# A nanobody against a bacterial acetyltransferase

This site asks a binder to handle several kinds of chemistry at once. Short helices and a proline-containing loop offer shallow nonpolar surfaces, a second loop presents aromatic rings beside polar side chains, and nearby strands carry acidic groups. Covering the nonpolar parts risks taking water from polar groups that then need new partners.

The target is a bacterial acetyltransferase, possibly one domain of it: MNANVITADIRYTDWLISHDPHVPAHWVKRCLSAGEYIITLTDAEPAGFLRYSWFWGVIPYMDMIWVIPQYRRRGIGGLLFQRWETAMREQQATQLMTSSVADEKEPQQFHRSNGFREAGAISFGKFQPQSEVFLIKDL

The starting nanobody (VHH) is: EVQLVESGGGQVETGGSLRLSCQASGSFDEFTNLAWFRQRPGKEREFVATIDLWIPTETYGSSVKGRFTISRDNAKSTVYLQMNSLKPEDTAVYYCYAGLFRYPSWGQGTQVTVSS

Predicted structure:
């Protein structure tokens, strides 16, 4: 079983809308058109994705990383992150950013294991009861 | 949390039509998008149709485009899926979905069965 990581294009639109419901479909399409989704293919089938954007136009921000449940704990998340970091360094990024909900320990542990450190928190009030913890990694 | 309750599922012959309804327990004002997803036997859940509310746009899955129509009635807090020209491949549990940033709501699902 071979895993490959690519920048997603419009062929994956339906799959990404289906598996990334955290953003509206117009945002999925926007990220696709900007080359801001990377996906893993396992046996030619999508198995996970990483969606990112450019905070202030200059800091790559990992918005979402997700792996289909049956493929979890097989290193696919780490592969997605490593390929993303490599691509961002090639584009001359000097810092990475990400975030997770304050009471979600596994995402925070994943981010720390990849070299991120906490940099602050934002409360979104009624839209998100728990604070969002922001993390940065200097490259 | 907003509750979503689907209705209108059932059995229909190939070529037939069904209309699904999804009643929300609250106003649509706080949602970013409304959608229908489905899970066919042995398959992953997939989107069928979605309405983006803040930038009004409808998007349809490639397998249903031209046959299904998503719509809404804000006064009744209801989203609909009109399904025409049904095929056996459309047999699935259909789920209503309402997006609210990081805390979306899902309905319980309603079965649609399309017989040959």
């Amino acid at each position: 079983m071979n895993a490959n990581v690519i920048t997603a294009d419009i062929r994956y639109t339906d799959w990404l809308i289906s598996h990334d419901p955290h953003v509206p479909a117009h945002w999925v399409k926007r990220c696709l058109s900007a080359g801001e989704y990377i996906i893993t293919l396992t046996d030619a089938e999508p198995a996970g994705f990483l969606r990112y954007s450019w905070f202030w136009g200059v800091i790559p921000y990992m918005d979402m990383i997700w792996v289909i449940p049956q493929y979890r704990r097989r290193g696919i998340g780490g592969l997605l992150f490593q390929r993303w970091e490599t691509a961002m360094r090639e584009q001359q990024a000097t810092q990475l950013m990400t975030s997770s909900v304050a009471d979600e320990k596994e995402p925070q542990q994943f981010h720390r294991s990849n070299g991120f450190r906490e940099a602050g928190a934002i409360s979104f009030g009624k839209f998100q009861p728990q604070s969002e913890v922001f993390l940065i990694k200097d490259l | 949390e907003v509750q979503l309750v689907e209705s209108g599922g059932g059995q229909v012959e190939t070529g037939g039509s069904l209309r699904l309804s999804c009643q929300a327990s609250g106003s649509f004002d706080e949602f970013t998008n409304l959608a229908w997803f489905r899970q066919r036997p042995g398959k992953e859940r997939e989107f069928v149709a979605t309405i983006d509310l803040w930038i009004p746009t409808e998007t349809y899955g490639s397998s249903v485009k031209g046959r299904f129509t998503i719509s809404r009635d804000n006064a009744k807090s209801t989203v609909y899926l009109q399904m025409n020209s049904l095929k056996p491949e459309d047999t699935a549990v259909y789920y209503c979905y309402a997006g609210l940033f990081r805390y979306p709501s899902w309905g319980q699902g309603t079965q649609v069965t399309v017989s040959s």

All structures and outcomes here are in silico predictions, based on how a model rates the interface. Numbering runs sequentially along each chain rather than following an antibody scheme. Target residues are labelled as such, and all others belong to the nanobody. Each variant is compared with the parent sequence, the best design up to that point.

## CDR3 and the target's aromatic loop

L100R is predicted to be beneficial and becomes the parent sequence. This CDR3 leucine lies against target F127, and arginine keeps that contact, plausibly through its long aliphatic stem, while offering a tip better suited to water. Elsewhere, T59 gains contact with target A25, and R102 trades a hydrogen bond to target Q128 for packing against it.

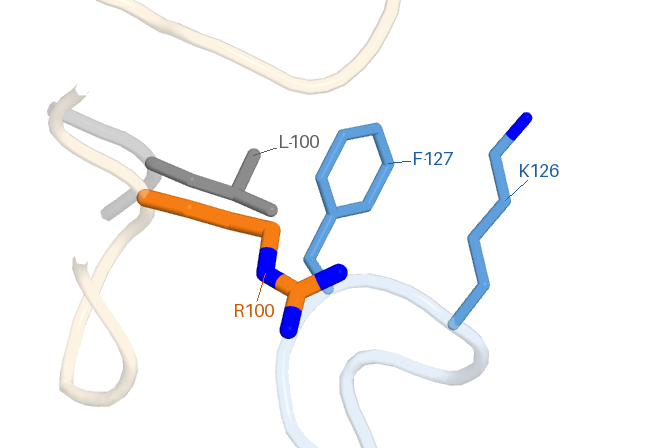
L100R beside target K126 and F127, with the old side chain in gray, the new one in orange and target residues in blue. The close-ups each come from a single predicted structure, whose polar contacts are dashed; only those that persist from model to model count as bonds in the text.

## CDR1 and the surrounding contacts

N33V is predicted to be deleterious. Both asparagine and valine rest on target P24 from CDR1, so the local contact does not explain the result. The visible losses lie farther off: T59 gives up its hydrogen bond to target K29, and R102 its packing on target Q128.

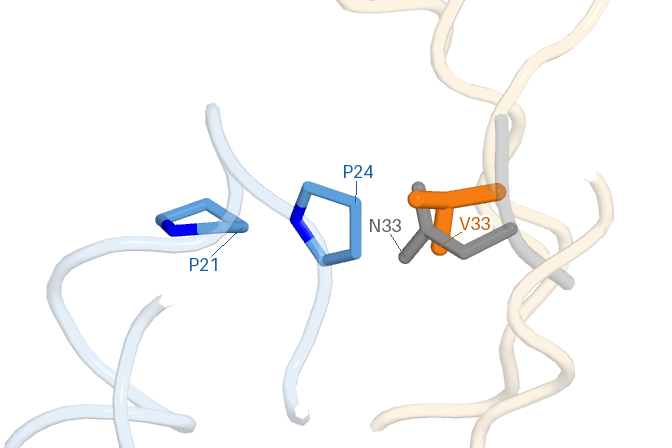
N33V with target P21 and P24.

For N33V+W54L+I55L, the predicted effect is deleterious. V33 still meets target P24. In CDR2, neither residue at 54 holds a steady contact, and leucine at 55 covers target H26 as isoleucine does. However, D52 loses its contact with target P24 and its hydrogen bonds to the backbone of target A25 and H26. Reshaping its neighbours may displace it, though no single substitution can be blamed.

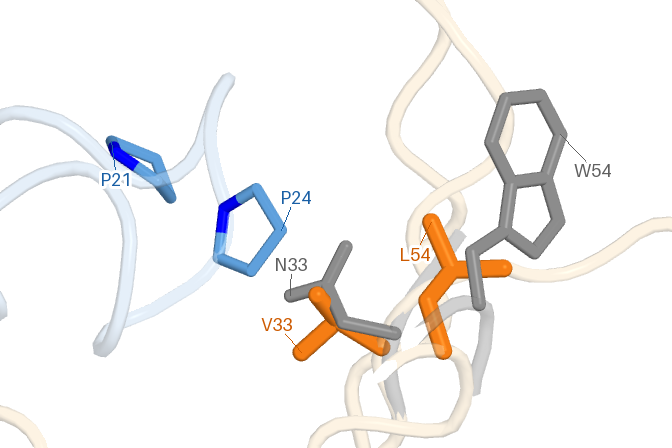
N33V and W54L, shown with target P21 and P24.

T32Y+Y97H+Y103W is also predicted to be deleterious. Tyrosine at 32 turns a marginal contact with target P24 into real packing, and tryptophan at 103 reaches target V101, Q128 and Q130, where tyrosine covers target Q128 and P129. Against this, the shorter histidine at CDR3 position 97 loses tyrosine's packing and backbone hydrogen bond at target P21, and R100 leaves target F127. These losses may outweigh the added aromatic surface.

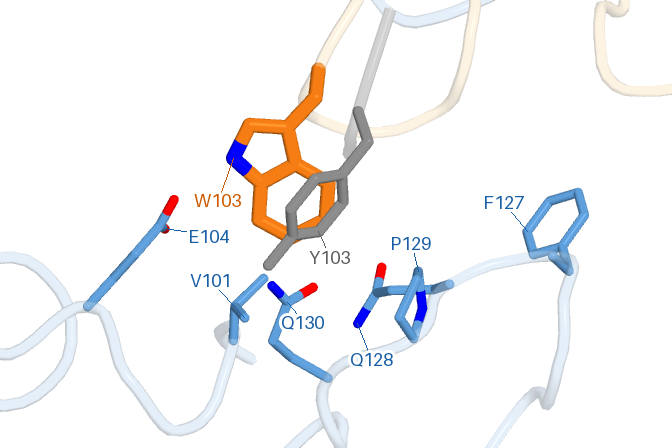
Y103W among target V101, E104, F127, Q128, P129 and Q130.

The combination T32S+N33R+Y103N is predicted to be deleterious. Serine, like threonine, only brushes target P24. Arginine at 33 exchanges packing on that proline for hydrogen bonds to the backbone of target I17, P21 and V23, and D52 gains contact with target A25. Meanwhile, asparagine at 103 holds no steady contact, and R100, F101 and R102 lose packing on target F127, F124 and Q128, respectively. The new hydrogen bonds apparently cannot make up for a loosened CDR3.

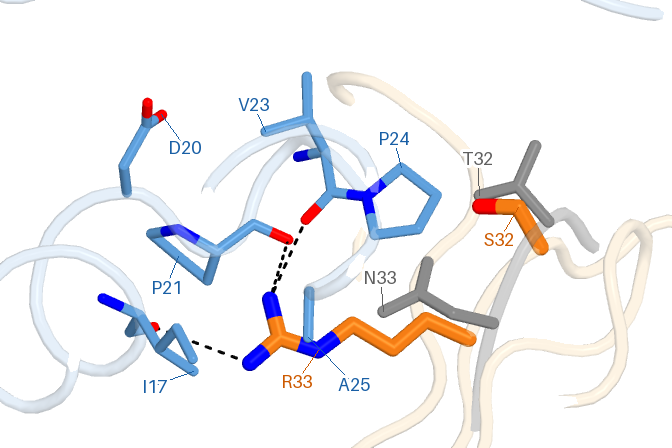
N33R and T32S near target I17, D20, P21, V23, P24 and A25.

On its own, T32G is predicted to be deleterious. Position 32 hardly reaches target P24 with either residue, but F101 loses contact with target F124. Glycine may make CDR1 more flexible and a poorer support for CDR3.

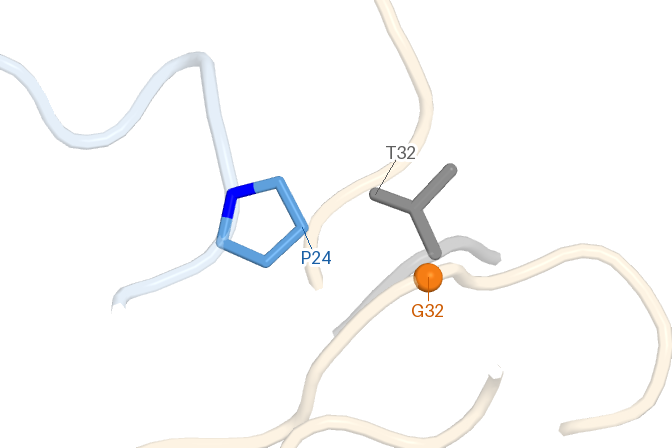
T32G next to target P24.

The prediction for D29W is deleterious. This CDR1 aspartate only grazes target F127, and tryptophan finds no lasting partner. The contacts say little about the cause, although an exposed indole is generally less comfortable in water than a carboxylate.

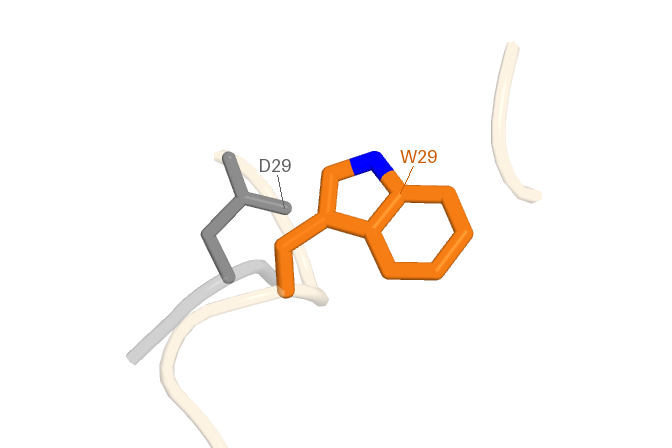
D29W, with no target residue close enough to be drawn.

## The charged and polar contacts of CDR3 and CDR2

R102L is predicted to be strongly deleterious. The CDR3 arginine lies along target V101 and Q128 and forms a salt bridge with target E132, whereas leucine keeps only the contact with target Q128. Reaching the acidic strand residue probably takes both length and positive charge, and leucine supplies neither.

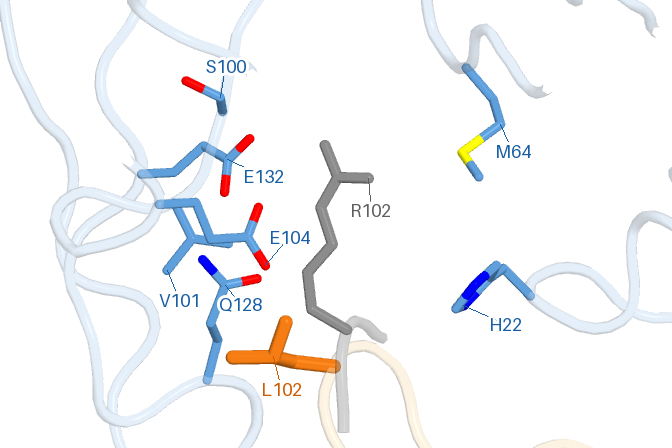
R102L among target H22, M64, S100, V101, E104, Q128 and E132.

P104Q is predicted to be neutral, and the parent sequence stays. Proline at this end of CDR3 scarcely meets target H22, while glutamine packs against it and forms a hydrogen bond. N33 also gains a hydrogen bond to the backbone of target P21, and R102 a salt bridge with target D63. The additions bring no clear advantage, perhaps because desolvation and the loss of proline's rigidity offset them.

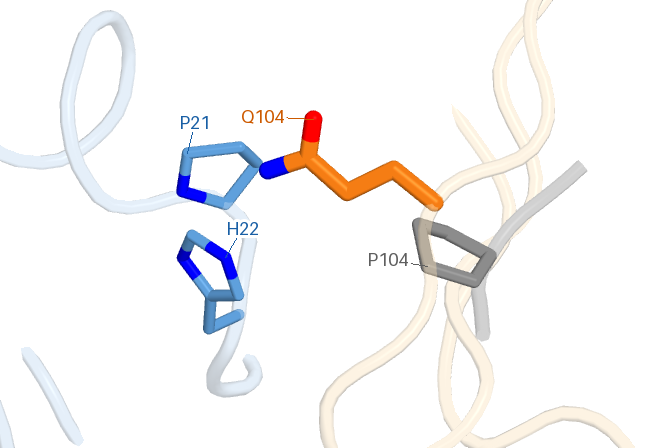
P104Q beside target P21 and H22.

D52M is predicted to be strongly deleterious. The CDR2 aspartate sits against target P24 and H26, hydrogen bonding to that histidine and to the backbone of target A25 and H26. A small carboxylate suits the start of a helix, where backbone NH groups lack partners, and methionine is a poor replacement. The variant has no reliably modelled binding position, so its contacts cannot be read.

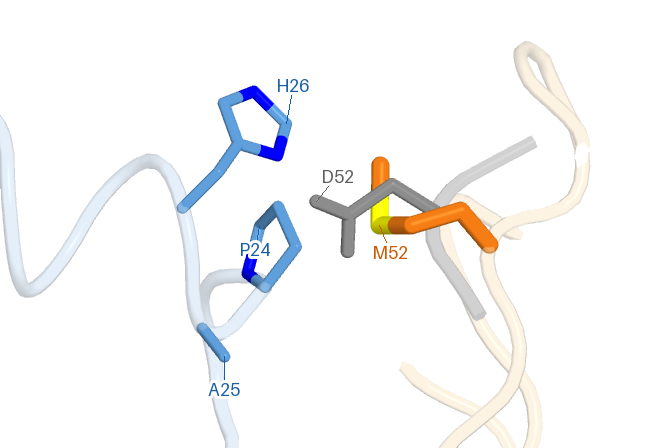
D52M at target P24, A25 and H26.

Y97R, too, is predicted to be strongly deleterious. Tyrosine both packs on target P21 and hydrogen bonds to its backbone, but arginine hardly reaches it. D52, T59 and R100 also lose packing on target P24, A25 and F127, respectively. As with the earlier histidine, this suggests that tyrosine's ring and hydroxyl together help seat the nanobody.

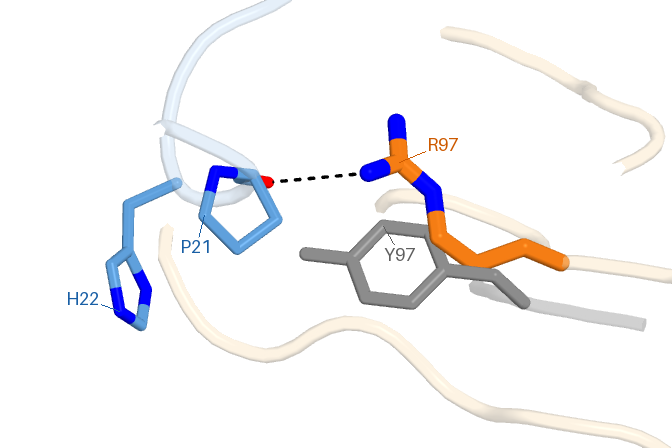
Y97R facing target P21 and H22.

## The rim of the interface

The predicted effect of E30Y is neutral, so it is not carried forward. Glutamate in CDR1 already lies against target F127, and tyrosine extends the contact to target K126. The extra surface may merely compensate for removing a negative charge near that lysine.

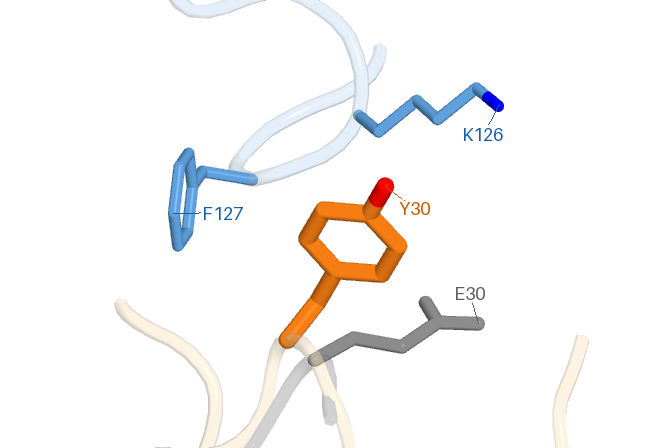
E30Y alongside target K126 and F127.

N33V+L53V+P104E is predicted to be beneficial, and all three substitutions join L100R in the parent sequence. Their own contacts change little: V33 stays on target P24, CDR2 position 53 has no steady partner before or after, and E104 only skims target P21 and H22.

The larger changes are indirect. R100 gains a hydrogen bond to the backbone of target F127 and R102 a salt bridge with target D63, while D52 loses its backbone hydrogen bonds and I55 its packing on target H26. A shift that favors CDR3 may explain the gain, though the same salt bridge appears in the neutral P104Q. Since N33V alone is predicted to be deleterious, it either depends on its companions or is outweighed by them.

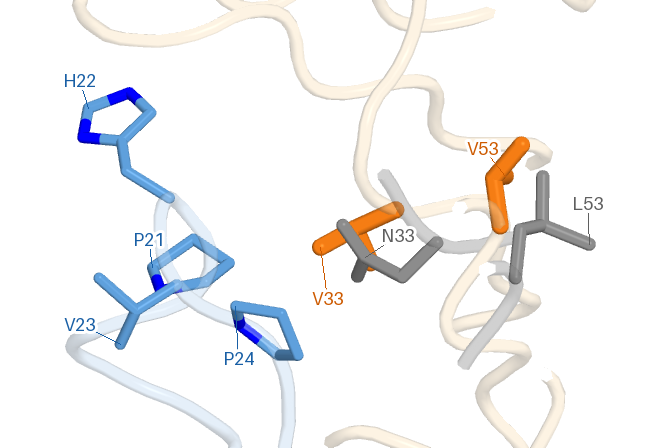
N33V and L53V, shown with target P21, H22, V23 and P24.

E30D+Y103V+E104R is predicted to be deleterious. Aspartate turns the now marginal contacts at position 30 into a salt bridge with target K126 and packing on target F127. R104 settles against target H22, and I55 returns to target H26. Valine, however, cannot cover target Q128 and P129 as tyrosine does, R102 loses its bonds to target D63, and W54 leaves target F127. The gains at the rim seem to count for less than the losses around CDR3.

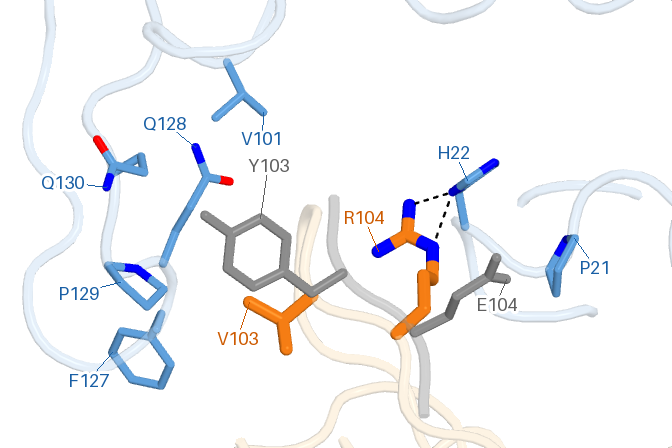
Y103V and E104R with target P21, H22, V101, F127, Q128, P129 and Q130.

## The aromatic patch and the CDR2 face

F101G is predicted to be strongly deleterious. The CDR3 phenylalanine nestles against target F124 and F127, whereas glycine offers only a backbone hydrogen bond to target H22. Y103 also loses contact with target Q128. D52 regains its backbone hydrogen bonds and I55 its contact with target H26, yet these do not compensate, which points to the aromatic cluster as a main anchor.

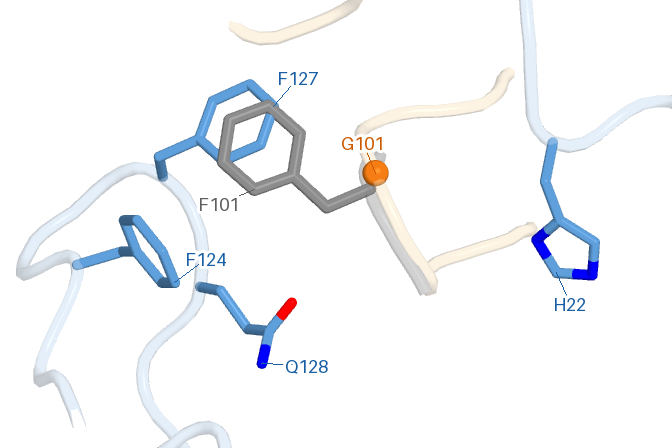
F101G among target H22, F124, F127 and Q128.

For T50L+T59P+R100G, the prediction is strongly deleterious. In the parent sequence, CDR2's T50 lightly touches target I17 and A25, T59 rests on target A25, and R100 holds target F127 through packing and a backbone hydrogen bond. The variant cannot be placed on the target with confidence. Leucine may crowd the interface, proline may distort CDR2, and glycine removes the side chain at 100, but these effects cannot be separated.

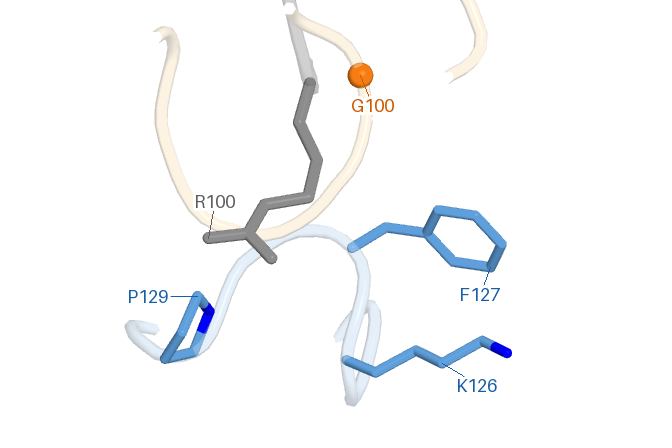
R100G laid onto the parent's pose, with target K126, F127 and P129.

D52F+I55T+F101L is predicted to be strongly deleterious. It replaces the aspartate bonded to target H26 with a bulky ring, shortens a side chain that only grazes that histidine, and removes the aromatic partner of target F124 and F127. No dependable binding position emerges. This agrees with the single substitutions at 52 and 101, without showing which change matters most here.

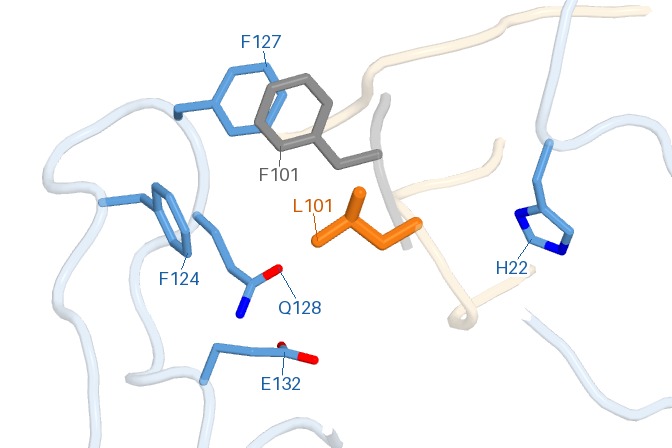
F101L with target H22, F124, F127, Q128 and E132.

## What the target wants from a binder

The best design carries N33V+L53V+L100R+P104E. It is predicted to bind far better than the starting nanobody, with a confidently modelled interface.

Its sequence is: EVQLVESGGGQVETGGSLRLSCQASGSFDEFTVLAWFRQRPGKEREFVATIDVWIPTETYGSSVKGRFTISRDNAKSTVYLQMNSLKPEDTAVYYCYAGRFRYESWGQGTQVTVSS

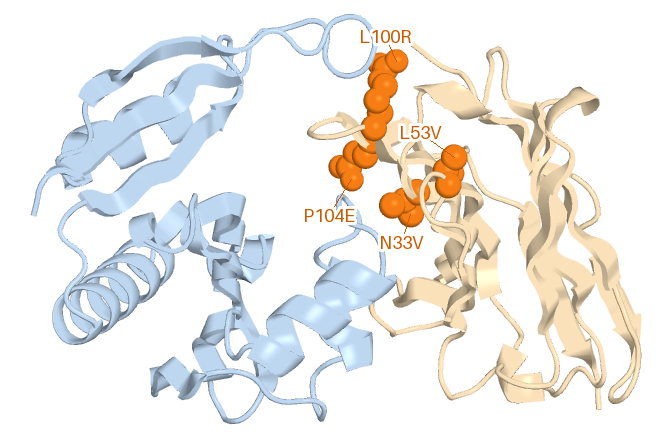
The final complex, with the target in pale blue, the nanobody in pale orange and side chains that differ from the start as orange spheres.

The predictions favor an interface carried largely by CDR3. Position 101 suits an aromatic ring against target F124 and F127, and position 102 a long, positive side chain reaching target D63 and E132. Tyrosine at 97 provides both packing and a hydrogen bond at target P21, and arginine is preferred to leucine at 100, beside target F127. Tyrosine at 103 looks worth keeping against target Q128 and P129, although it is only ever replaced in combinations.

In CDR2, the predictions favor a small, acidic residue at 52, next to target H26. The framework residues F37, E44, F47 and S62 meet the target helix around D14 to H19, but no variant tests them.

The predictions argue against hydrophobic replacements at 52 or 102, arginine at 97, glycine at 32 or 101, and tryptophan at 29. Extra contacts from 30 or 104 bring no predicted gain by themselves, so a change at the rim is best judged by whether it leaves the central contacts in place.